# Mutations in an antibody Fv modelled against a Nitrospira DUF6883 protein

The target was a DUF6883 domain-containing protein from Nitrospira, possibly a single domain of it, and the binder was an antibody Fv.

Target sequence: MKLSAETVISEDKLVRYLLVPQLRGDKSSFLRRSGYELSNAAHLLRDMRDQILPLDAIPLERNQFGQYYEIRGALKGPNGTILSVRTIWMTEHLSGTTKFITLIPDNGR

Starting Fv: VH: EVQLQESGPGLVKPGGSLSLSCAASGFTFSSHGMSWVRQTPERGLEWVAYINAKGSTKYAPSTVKGRFTVSRDNAKNTLYLQMNSLTSEDTAVYYCAALLYDDSPGYAYWGQGTLVTVSS VL: DIQMTQSPASLSASVGDRVTITCRASENIYDQLAWYQQKPGKSPKLLVYNAANLLEGVPSRFSGSGSGTDFSLTISSLQPEDFATYYCQHTLTAPWTFGSGTKLEIK

Co-folded model of the target and the binder:
Amino acid sequence: MKLSAETVISEDKLVRYLLVPQLRGDKSSFLRRSGYELSNAAHLLRDMRDQILPLDAIPLERNQFGQYYEIRGALKGPNGTILSVRTIWMTEHLSGTTKFITLIPDNGR
Amino acid sequence: EVQLQESGPGLVKPGGSLSLSCAASGFTFSSHGMSWVRQTPERGLEWVAYINAKGSTKYAPSTVKGRFTVSRDNAKNTLYLQMNSLTSEDTAVYYCAALLYDDSPGYAYWGQGTLVTVSS
Amino acid sequence: DIQMTQSPASLSASVGDRVTITCRASENIYDQLAWYQQKPGKSPKLLVYNAANLLEGVPSRFSGSGSGTDFSLTISSLQPEDFATYYCQHTLTAPWTFGSGTKLEIK
Repeated sequence: MKLSAETVISEDKLVRYLLVPQLRGDKSSFLRRSGYELSNAAHLLRDMRDQILPLDAIPLERNQFGQYYEIRGALKGPNGTILSVRTIWMTEHLSGTTKFITLIPDNGR
Repeated sequence: EVQLQESGPGLVKPGGSLSLSCAASGFTFSSHGMSWVRQTPERGLEWVAYINAKGSTKYAPSTVKGRFTVSRDNAKNTLYLQMNSLTSEDTAVYYCAALLYDDSPGYAYWGQGTLVTVSS
Repeated sequence: DIQMTQSPASLSASVGDRVTITCRASENIYDQLAWYQQKPGKSPKLLVYNAANLLEGVPSRFSGSGSGTDFSLTISSLQPEDFATYYCQHTLTAPWTFGSGTKLEIK
């Protein structure tokens, strides 16, 4: 199935979470391999919306608050490198809003 | 420096109503989600209500359903909580809190809290 | 509601010790977890968000780890000012619930 084109991808999640270096669970070094960094966070947002969001979403767990989905796909960055990613999304039951939760390297690379 | 300062009356009888306000400074208030969080020794920290930068709201379903209204005035950098039909179980310290950004990932800024007492 | 279970409820330690506080979520919350410090008479202070992101200005002796349901906060070398109660909170979706706290006492 496909998630809504109106799905929320917060730029703050990119600049305050995904693209911030961390000691553990660091996603920024993975994303930097394809040319994403803090200075071009808007590019990452557009690429996620254009390249990942339109792909088929697989339902995961459902709880009393919403339905989780996984989208697996290829994300081509500004330098042309392609990353294999798993992305997690949630549709909230009460609001009907779908939002981006997190991004995980697919198979470690 | 970021500051959040709660105000409002501290004492009300059961069945009564109370309005709280929170004045914000030192950050771009209109770009942050805001919550009211309350605390008692017995129940600990409890989320009460949330309002995002655009005014969309969420309420704790088991504690405030239909009795509380959160609102914000971005021009005045002020968060509000209207509390109606109060009971003794609503006695707590009420905190105004700002999310690090609009939706999650935790409360970066907290007010000093204001005690609300609901007692005969 | 997602329940957050903290352990231990309290602990005593000496200055210089390495301490670890744990938090367990009743459901998968991925890395959507925050840690707070609260000193007596004060409001909570955010230390860690998204499980492992240390907030700017928080001393580097604090670190968070975990994902899924099991999380921890570690203080690598305990200082006298670290006497406080520590709370976890999931940040996944409303209602956002807190743990019951861990009171850290300095010997």

All structures and binding changes came from a computational model's assessment of each interface, and none was measured. Residues are numbered sequentially along each chain, without an antibody numbering scheme.

The starting Fv spanned helices, strands and loops of the target. On the helical side, heavy-chain Tyr101 lay against target Asp12, Lys13 and Arg16, while light-chain Asp31 and Asn50 met target Tyr17. On the strands, light-chain Tyr30, Gln32, Leu92 and Thr93 covered target Tyr68, Ile88, Met90 and Ile101. Salt bridges joined heavy-chain Lys58 to target Glu92, and heavy-chain Asp103 to target Lys99. This design served as the first lead, and each variant was made from and compared with the lead of the moment.

## Light-chain glutamine 32 to aspartate

Changing glutamine 32 to aspartate in CDR-L1 was predicted to weaken binding severely. The glutamine had rested on target Ile101, whereas the variant could not be placed with confidence. A shorter, charged side chain may have been costly to bury beside that hydrophobic residue.

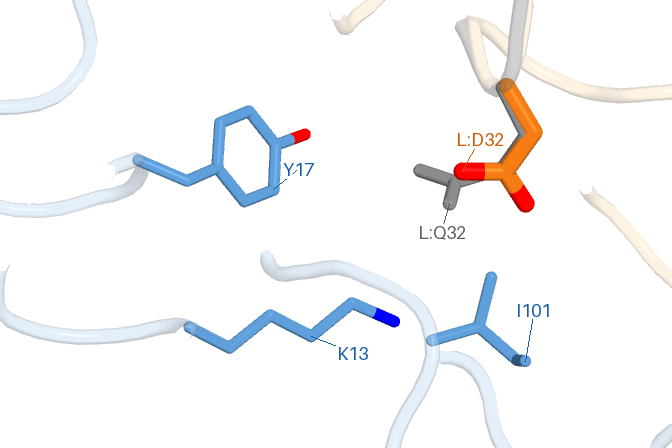
Light-chain glutamine 32 (gray) to aspartate (orange), overlaid on the earlier pose, with target Lys13, Tyr17 and Ile101 in blue. Throughout, dashed lines are the polar contacts of just the one model drawn; the discussion ignores those that don't recur across predictions.

## Light-chain leucine 92 to tyrosine

A large loss of affinity was expected when leucine 92 of CDR-L3 became tyrosine. The leucine had fitted against target Tyr68 and Ile101. No reliable pose emerged for the variant, perhaps because a rigid ring was too bulky for that space.

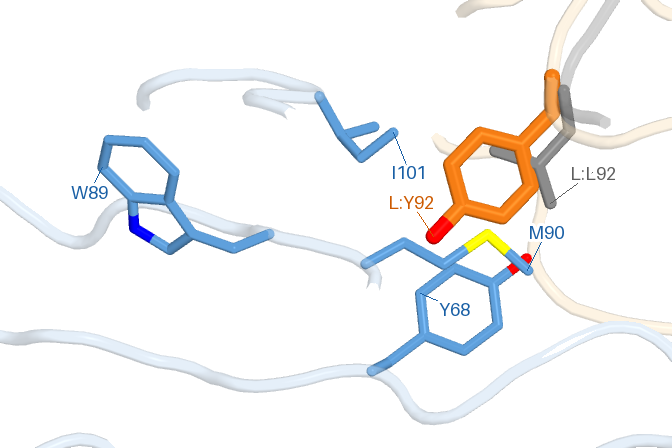
Light-chain leucine 92 to tyrosine, overlaid on the earlier pose, with target Tyr68, Trp89, Met90 and Ile101.

## Light-chain asparagine 28 to leucine

Mutating asparagine 28 to leucine in CDR-L1 left predicted binding about the same, and the lead stood. The asparagine had only grazed target Glu61, and the leucine found no consistent partner, as might be expected at the rim of an interface.

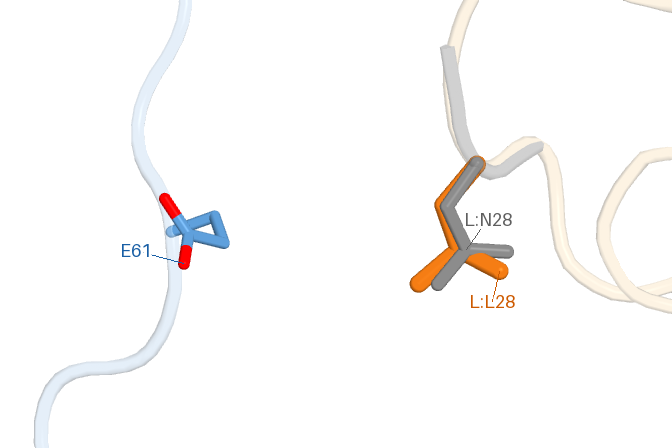
Light-chain asparagine 28 to leucine, with target Glu61.

## Heavy-chain leucine 100 to tryptophan and tyrosine 101 to glycine

Together, leucine 100 to tryptophan and tyrosine 101 to glycine in CDR-H3 were expected to reduce affinity sharply. The leucine had scarcely reached target Arg16, but the tyrosine had covered target Asp12, Lys13 and Arg16. The variant had no dependable pose. Losing that ring was a plausible cause, although the added bulk of tryptophan could not be ruled out.

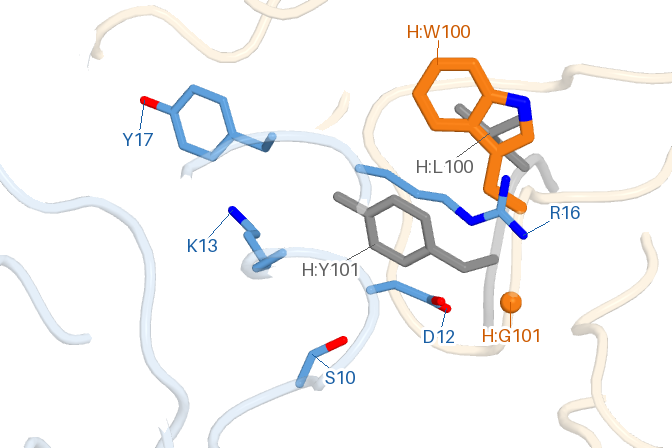
Heavy-chain leucine 100 to tryptophan and tyrosine 101 to glycine, with target Asp12, Lys13, Arg16 and Tyr17.

## Heavy-chain leucine 100 to tyrosine

On its own, leucine 100 to tyrosine was predicted to strengthen binding, and this variant became the current lead. Old and new side chains alike only brushed target Arg16, so the contacts did not explain the gain.

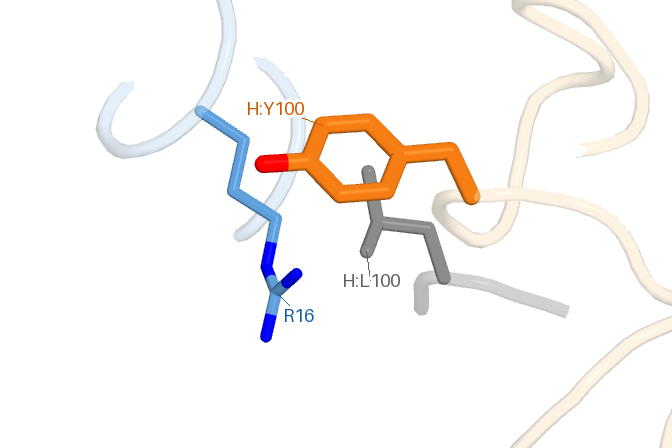
Heavy-chain leucine 100 to tyrosine, with target Arg16.

## Light-chain asparagine 53 to leucine

Asparagine 53 to leucine in CDR-L2 was expected to enhance affinity and was carried forward. In the preceding lead, the asparagine had packed only on target Gln22, while the leucine reached target Tyr17 and Val20 as well. A nonpolar side chain probably suited this patch of aromatic and aliphatic surface. Elsewhere, light-chain Gln32 traded target Ile101 for a hydrogen bond to target Tyr17, and the backbone of light-chain Ala94 bonded to target Asn63.

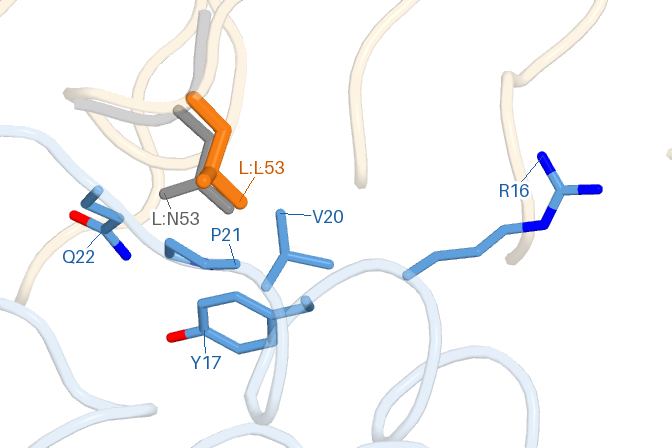
Light-chain asparagine 53 to leucine, with target Tyr17, Val20, Pro21 and Gln22.

## Light-chain aspartate 31 to glutamate

Lengthening aspartate 31 to glutamate in CDR-L1 was predicted to weaken binding, and the lead was kept. Both acids formed a hydrogen bond with target Tyr17 and a salt bridge with target Lys27, but only aspartate also packed on the tyrosine. CDR-L3 lost backbone hydrogen bonds to target Asn63 and Tyr68 too, suggesting that the extra methylene disturbed a close fit.

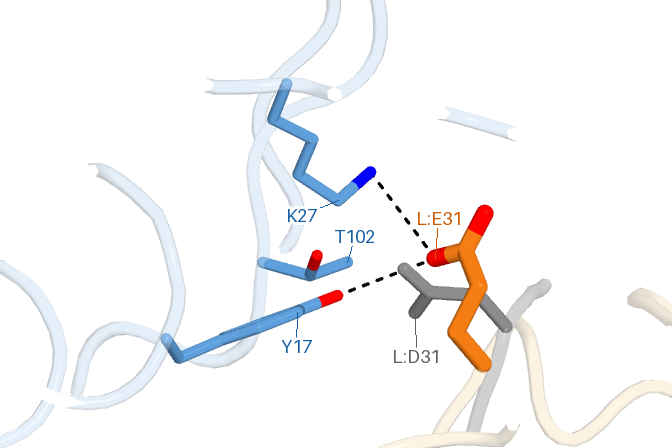
Light-chain aspartate 31 to glutamate, with target Tyr17, Lys27 and Thr102.

## Light-chain alanine 52 to histidine

Expected affinity was essentially unchanged by alanine 52 to histidine in CDR-L2, which was not retained. The alanine had lain just within reach of target Gln22, and the histidine leaned on target Arg24. This new contact may have been too peripheral to matter.

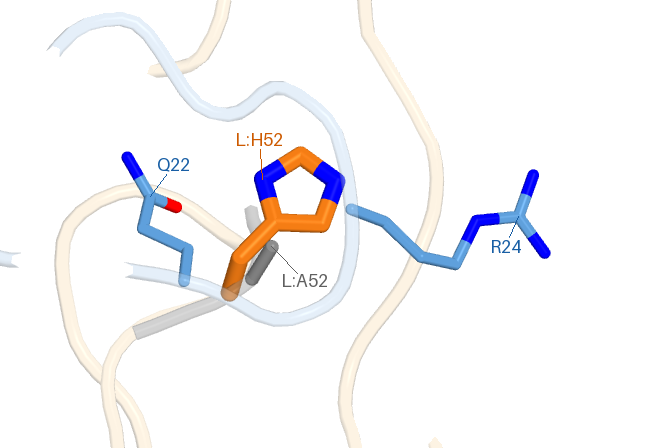
Light-chain alanine 52 to histidine, with target Gln22 and Arg24.

## Light-chain leucine 92 to isoleucine

Leucine 92 to isoleucine made little difference to predicted binding and did not displace the lead. The isoleucine stayed against target Tyr68 and added packing on target Ile101, but the backbone hydrogen bond to that tyrosine disappeared. Neighbouring light-chain Thr93 also lost hydrogen bonds to target Asn63 and Tyr68. Better packing and poorer hydrogen bonding may have cancelled out.

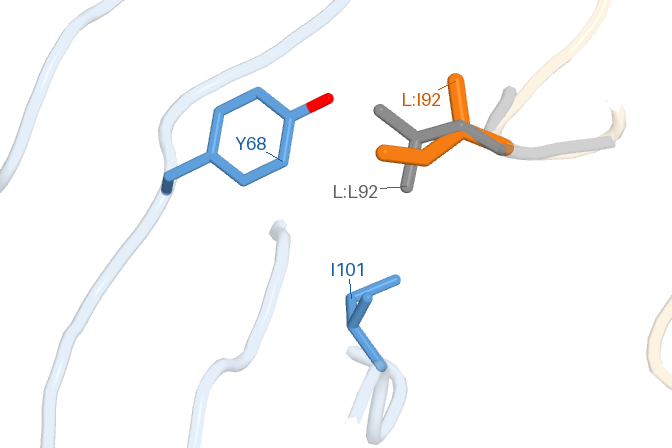
Light-chain leucine 92 to isoleucine, with the earlier binder overlaid on the new pose beside target Tyr68 and Ile101.

## Light-chain asparagine 50 to tyrosine

Replacing asparagine 50 with tyrosine in CDR-L2 was predicted to weaken binding greatly. The new ring still touched target Tyr17, as the asparagine had, but the Fv shifted. Light-chain Tyr49 lost its hydrogen bond to the backbone of target Arg16, and heavy-chain Tyr101 came away from target Lys13. The ring apparently needed more room than the original pose allowed.

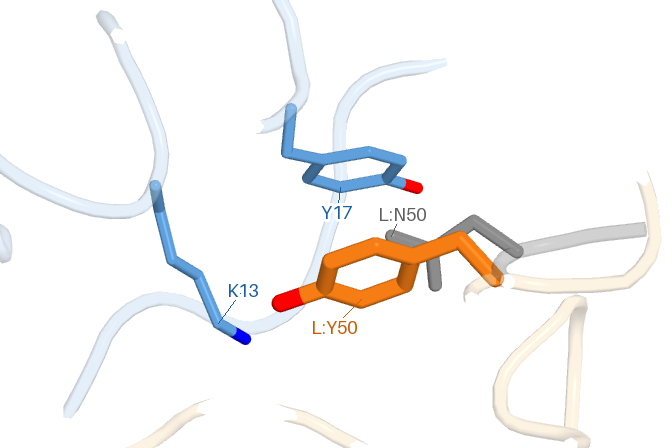
Light-chain asparagine 50 to tyrosine, with target Lys13 and Tyr17.

## Light-chain leucine 92 to methionine and alanine 94 to glycine

The pairing of leucine 92 to methionine with alanine 94 to glycine was expected to enhance affinity, giving a new lead. Methionine kept the packing on target Tyr68, while the backbone hydrogen bond to that residue passed to light-chain Thr93, which also settled against target Met90. Glycine preserved the backbone bond to target Asn63 but gave up contact with target Phe65, which now met heavy-chain Trp47.

A flexible side chain and a less restricted backbone may have let CDR-L3 seat more closely. Neither mutation was tried alone, so the credit could not be divided.

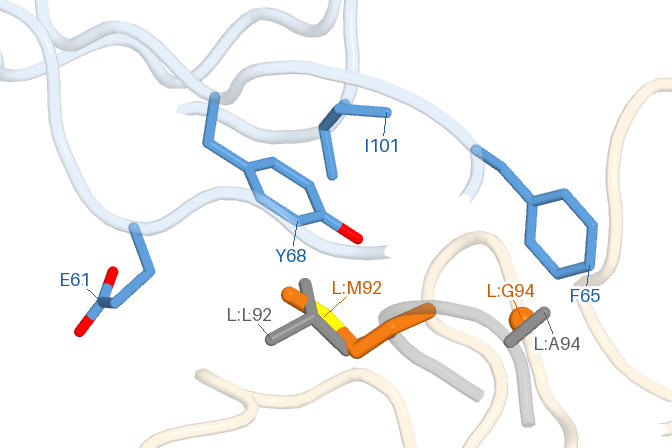
Light-chain leucine 92 to methionine and alanine 94 to glycine, with target Phe65, Tyr68 and Ile101.

## Light-chain aspartate 31 to glutamine

A steep fall in predicted affinity followed the mutation of aspartate 31 to glutamine. The amide hydrogen-bonded to target Tyr17, Lys27 and the backbone of Gly25, but could not form the salt bridge with that lysine. Light-chain Gln32 also lost its bond to target Tyr17. Taken with the glutamate variant, this suggested that both charge and short reach mattered here.

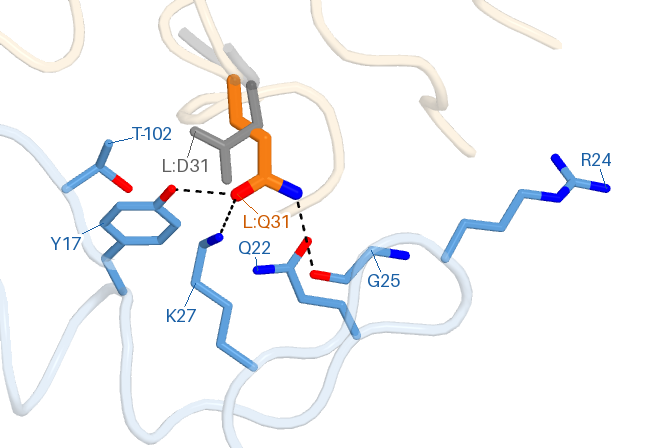
Light-chain aspartate 31 to glutamine, with target Tyr17, Gly25 and Lys27.

## Light-chain leucine 53 to methionine and threonine 93 to glutamate

Combining leucine 53 to methionine with threonine 93 to glutamate was expected to reduce affinity, so neither was adopted. Methionine covered the same target patch as leucine. Glutamate gained a salt bridge to target Lys99, but sat near the like charge of target Glu92 and lacked the threonine's side-chain hydrogen bonds to target Asn63 and Tyr68. The contacts pointed toward position 93, though the pair could not be separated.

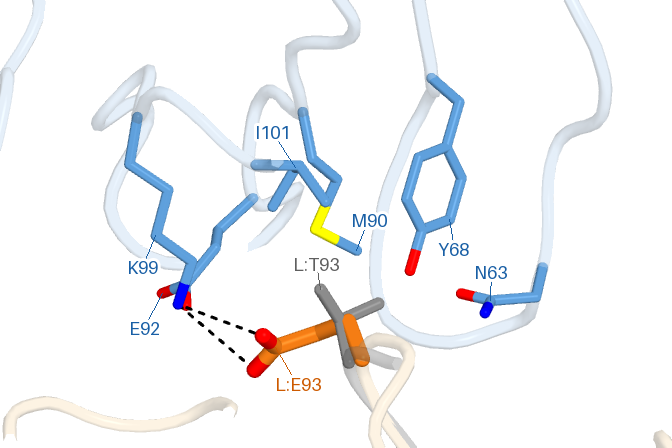
Light-chain threonine 93 to glutamate, with target Asn63, Tyr68, Met90, Glu92 and Lys99.

## Heavy-chain lysine 58 to isoleucine

Binding was predicted to weaken when lysine 58 of CDR-H2 became isoleucine. Both residues packed on target Phe65, but the salt bridge to target Glu92 was gone, as was the backbone bond from light-chain Gly94 to target Asn63. Removing the positive charge near target Lys99 apparently did not compensate.

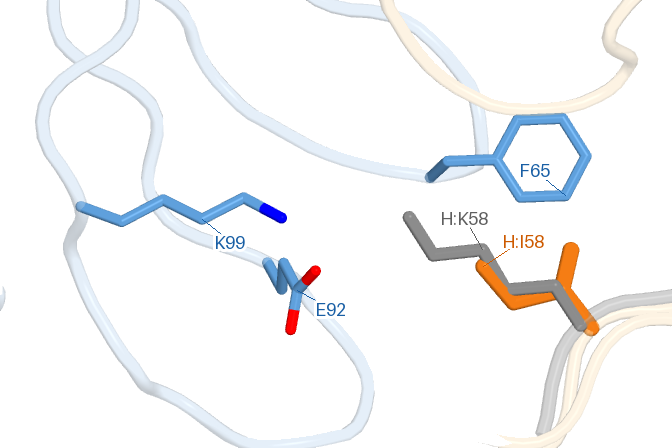
Heavy-chain lysine 58 to isoleucine, with target Phe65, Glu92 and Lys99.

## Heavy-chain lysine 58 to glutamine

Lysine 58 to glutamine was likewise expected to reduce affinity, leaving the current lead in place. Contact with target Phe65 survived, while the same salt bridge and backbone bond were lost. Since neither a polar nor a nonpolar neutral residue matched lysine, its charge probably mattered.

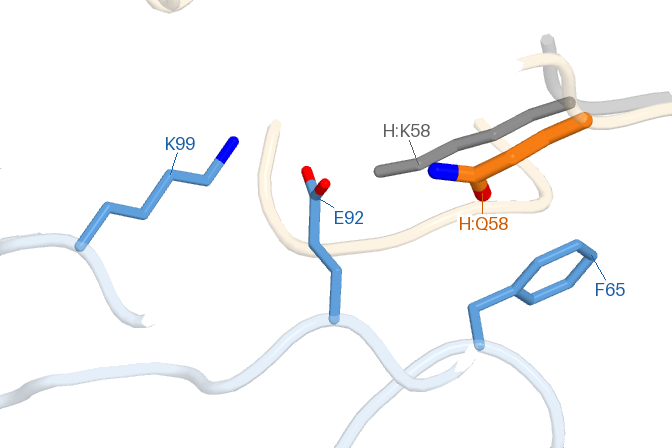
Heavy-chain lysine 58 to glutamine, with target Phe65, Glu92 and Lys99.

## Light-chain asparagine 50 to phenylalanine

Asparagine 50 to phenylalanine was predicted to weaken binding drastically and was discarded. The asparagine had nestled against target Tyr17, whereas the variant's placement was uncertain. Because tyrosine had also fared badly here, the bulk of the ring seemed a likelier obstacle than the hydroxyl.

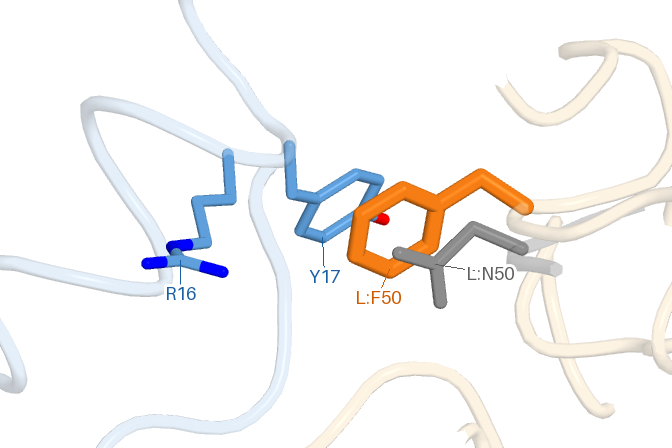
Light-chain asparagine 50 to phenylalanine, overlaid on the earlier pose, with target Arg16 and Tyr17.

## The final design

The best design carried heavy-chain leucine 100 to tyrosine, together with light-chain asparagine 53 to leucine, leucine 92 to methionine and alanine 94 to glycine. Its interface was modelled with confidence, and it was predicted to bind far more strongly than the starting Fv.

Final Fv: VH: EVQLQESGPGLVKPGGSLSLSCAASGFTFSSHGMSWVRQTPERGLEWVAYINAKGSTKYAPSTVKGRFTVSRDNAKNTLYLQMNSLTSEDTAVYYCAALYYDDSPGYAYWGQGTLVTVSS VL: DIQMTQSPASLSASVGDRVTITCRASENIYDQLAWYQQKPGKSPKLLVYNAALLLEGVPSRFSGSGSGTDFSLTISSLQPEDFATYYCQHTMTGPWTFGSGTKLEIK

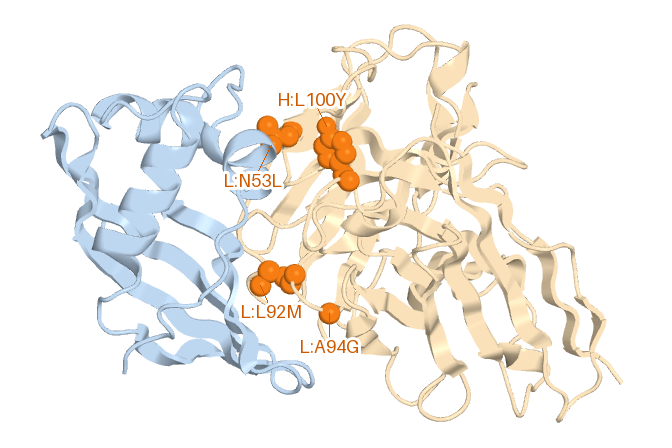
The whole final complex, with the target in pale blue, the binder in pale orange and side chains that differ from the start as orange spheres.

## What the target asked of a binder

Around target Tyr17, the predictions favored a close fit from the light chain: a short acid at 31 that also paired with target Lys27, glutamine over aspartate at 32, compact asparagine at 50, and nonpolar leucine at 53 reaching target Val20 and Gln22.

Across target Asn63, Tyr68 and Met90, they favored a non-aromatic hydrophobic residue at light-chain 92, best as methionine paired with glycine at 94, and more tentatively a hydrogen-bonding threonine at 93. In the heavy chain, they favored lysine at 58 opposite target Glu92 and tyrosines at 100 and 101, with the latter lying along the target helix, although its role was never isolated.

The changes to avoid, by these predictions, were aromatic rings at light-chain 50 or 92, a longer or neutral residue at light-chain 31, and loss of the charge at heavy-chain 58. The mutations tried at the rim, at light-chain 28 and 52, offered no predicted gain.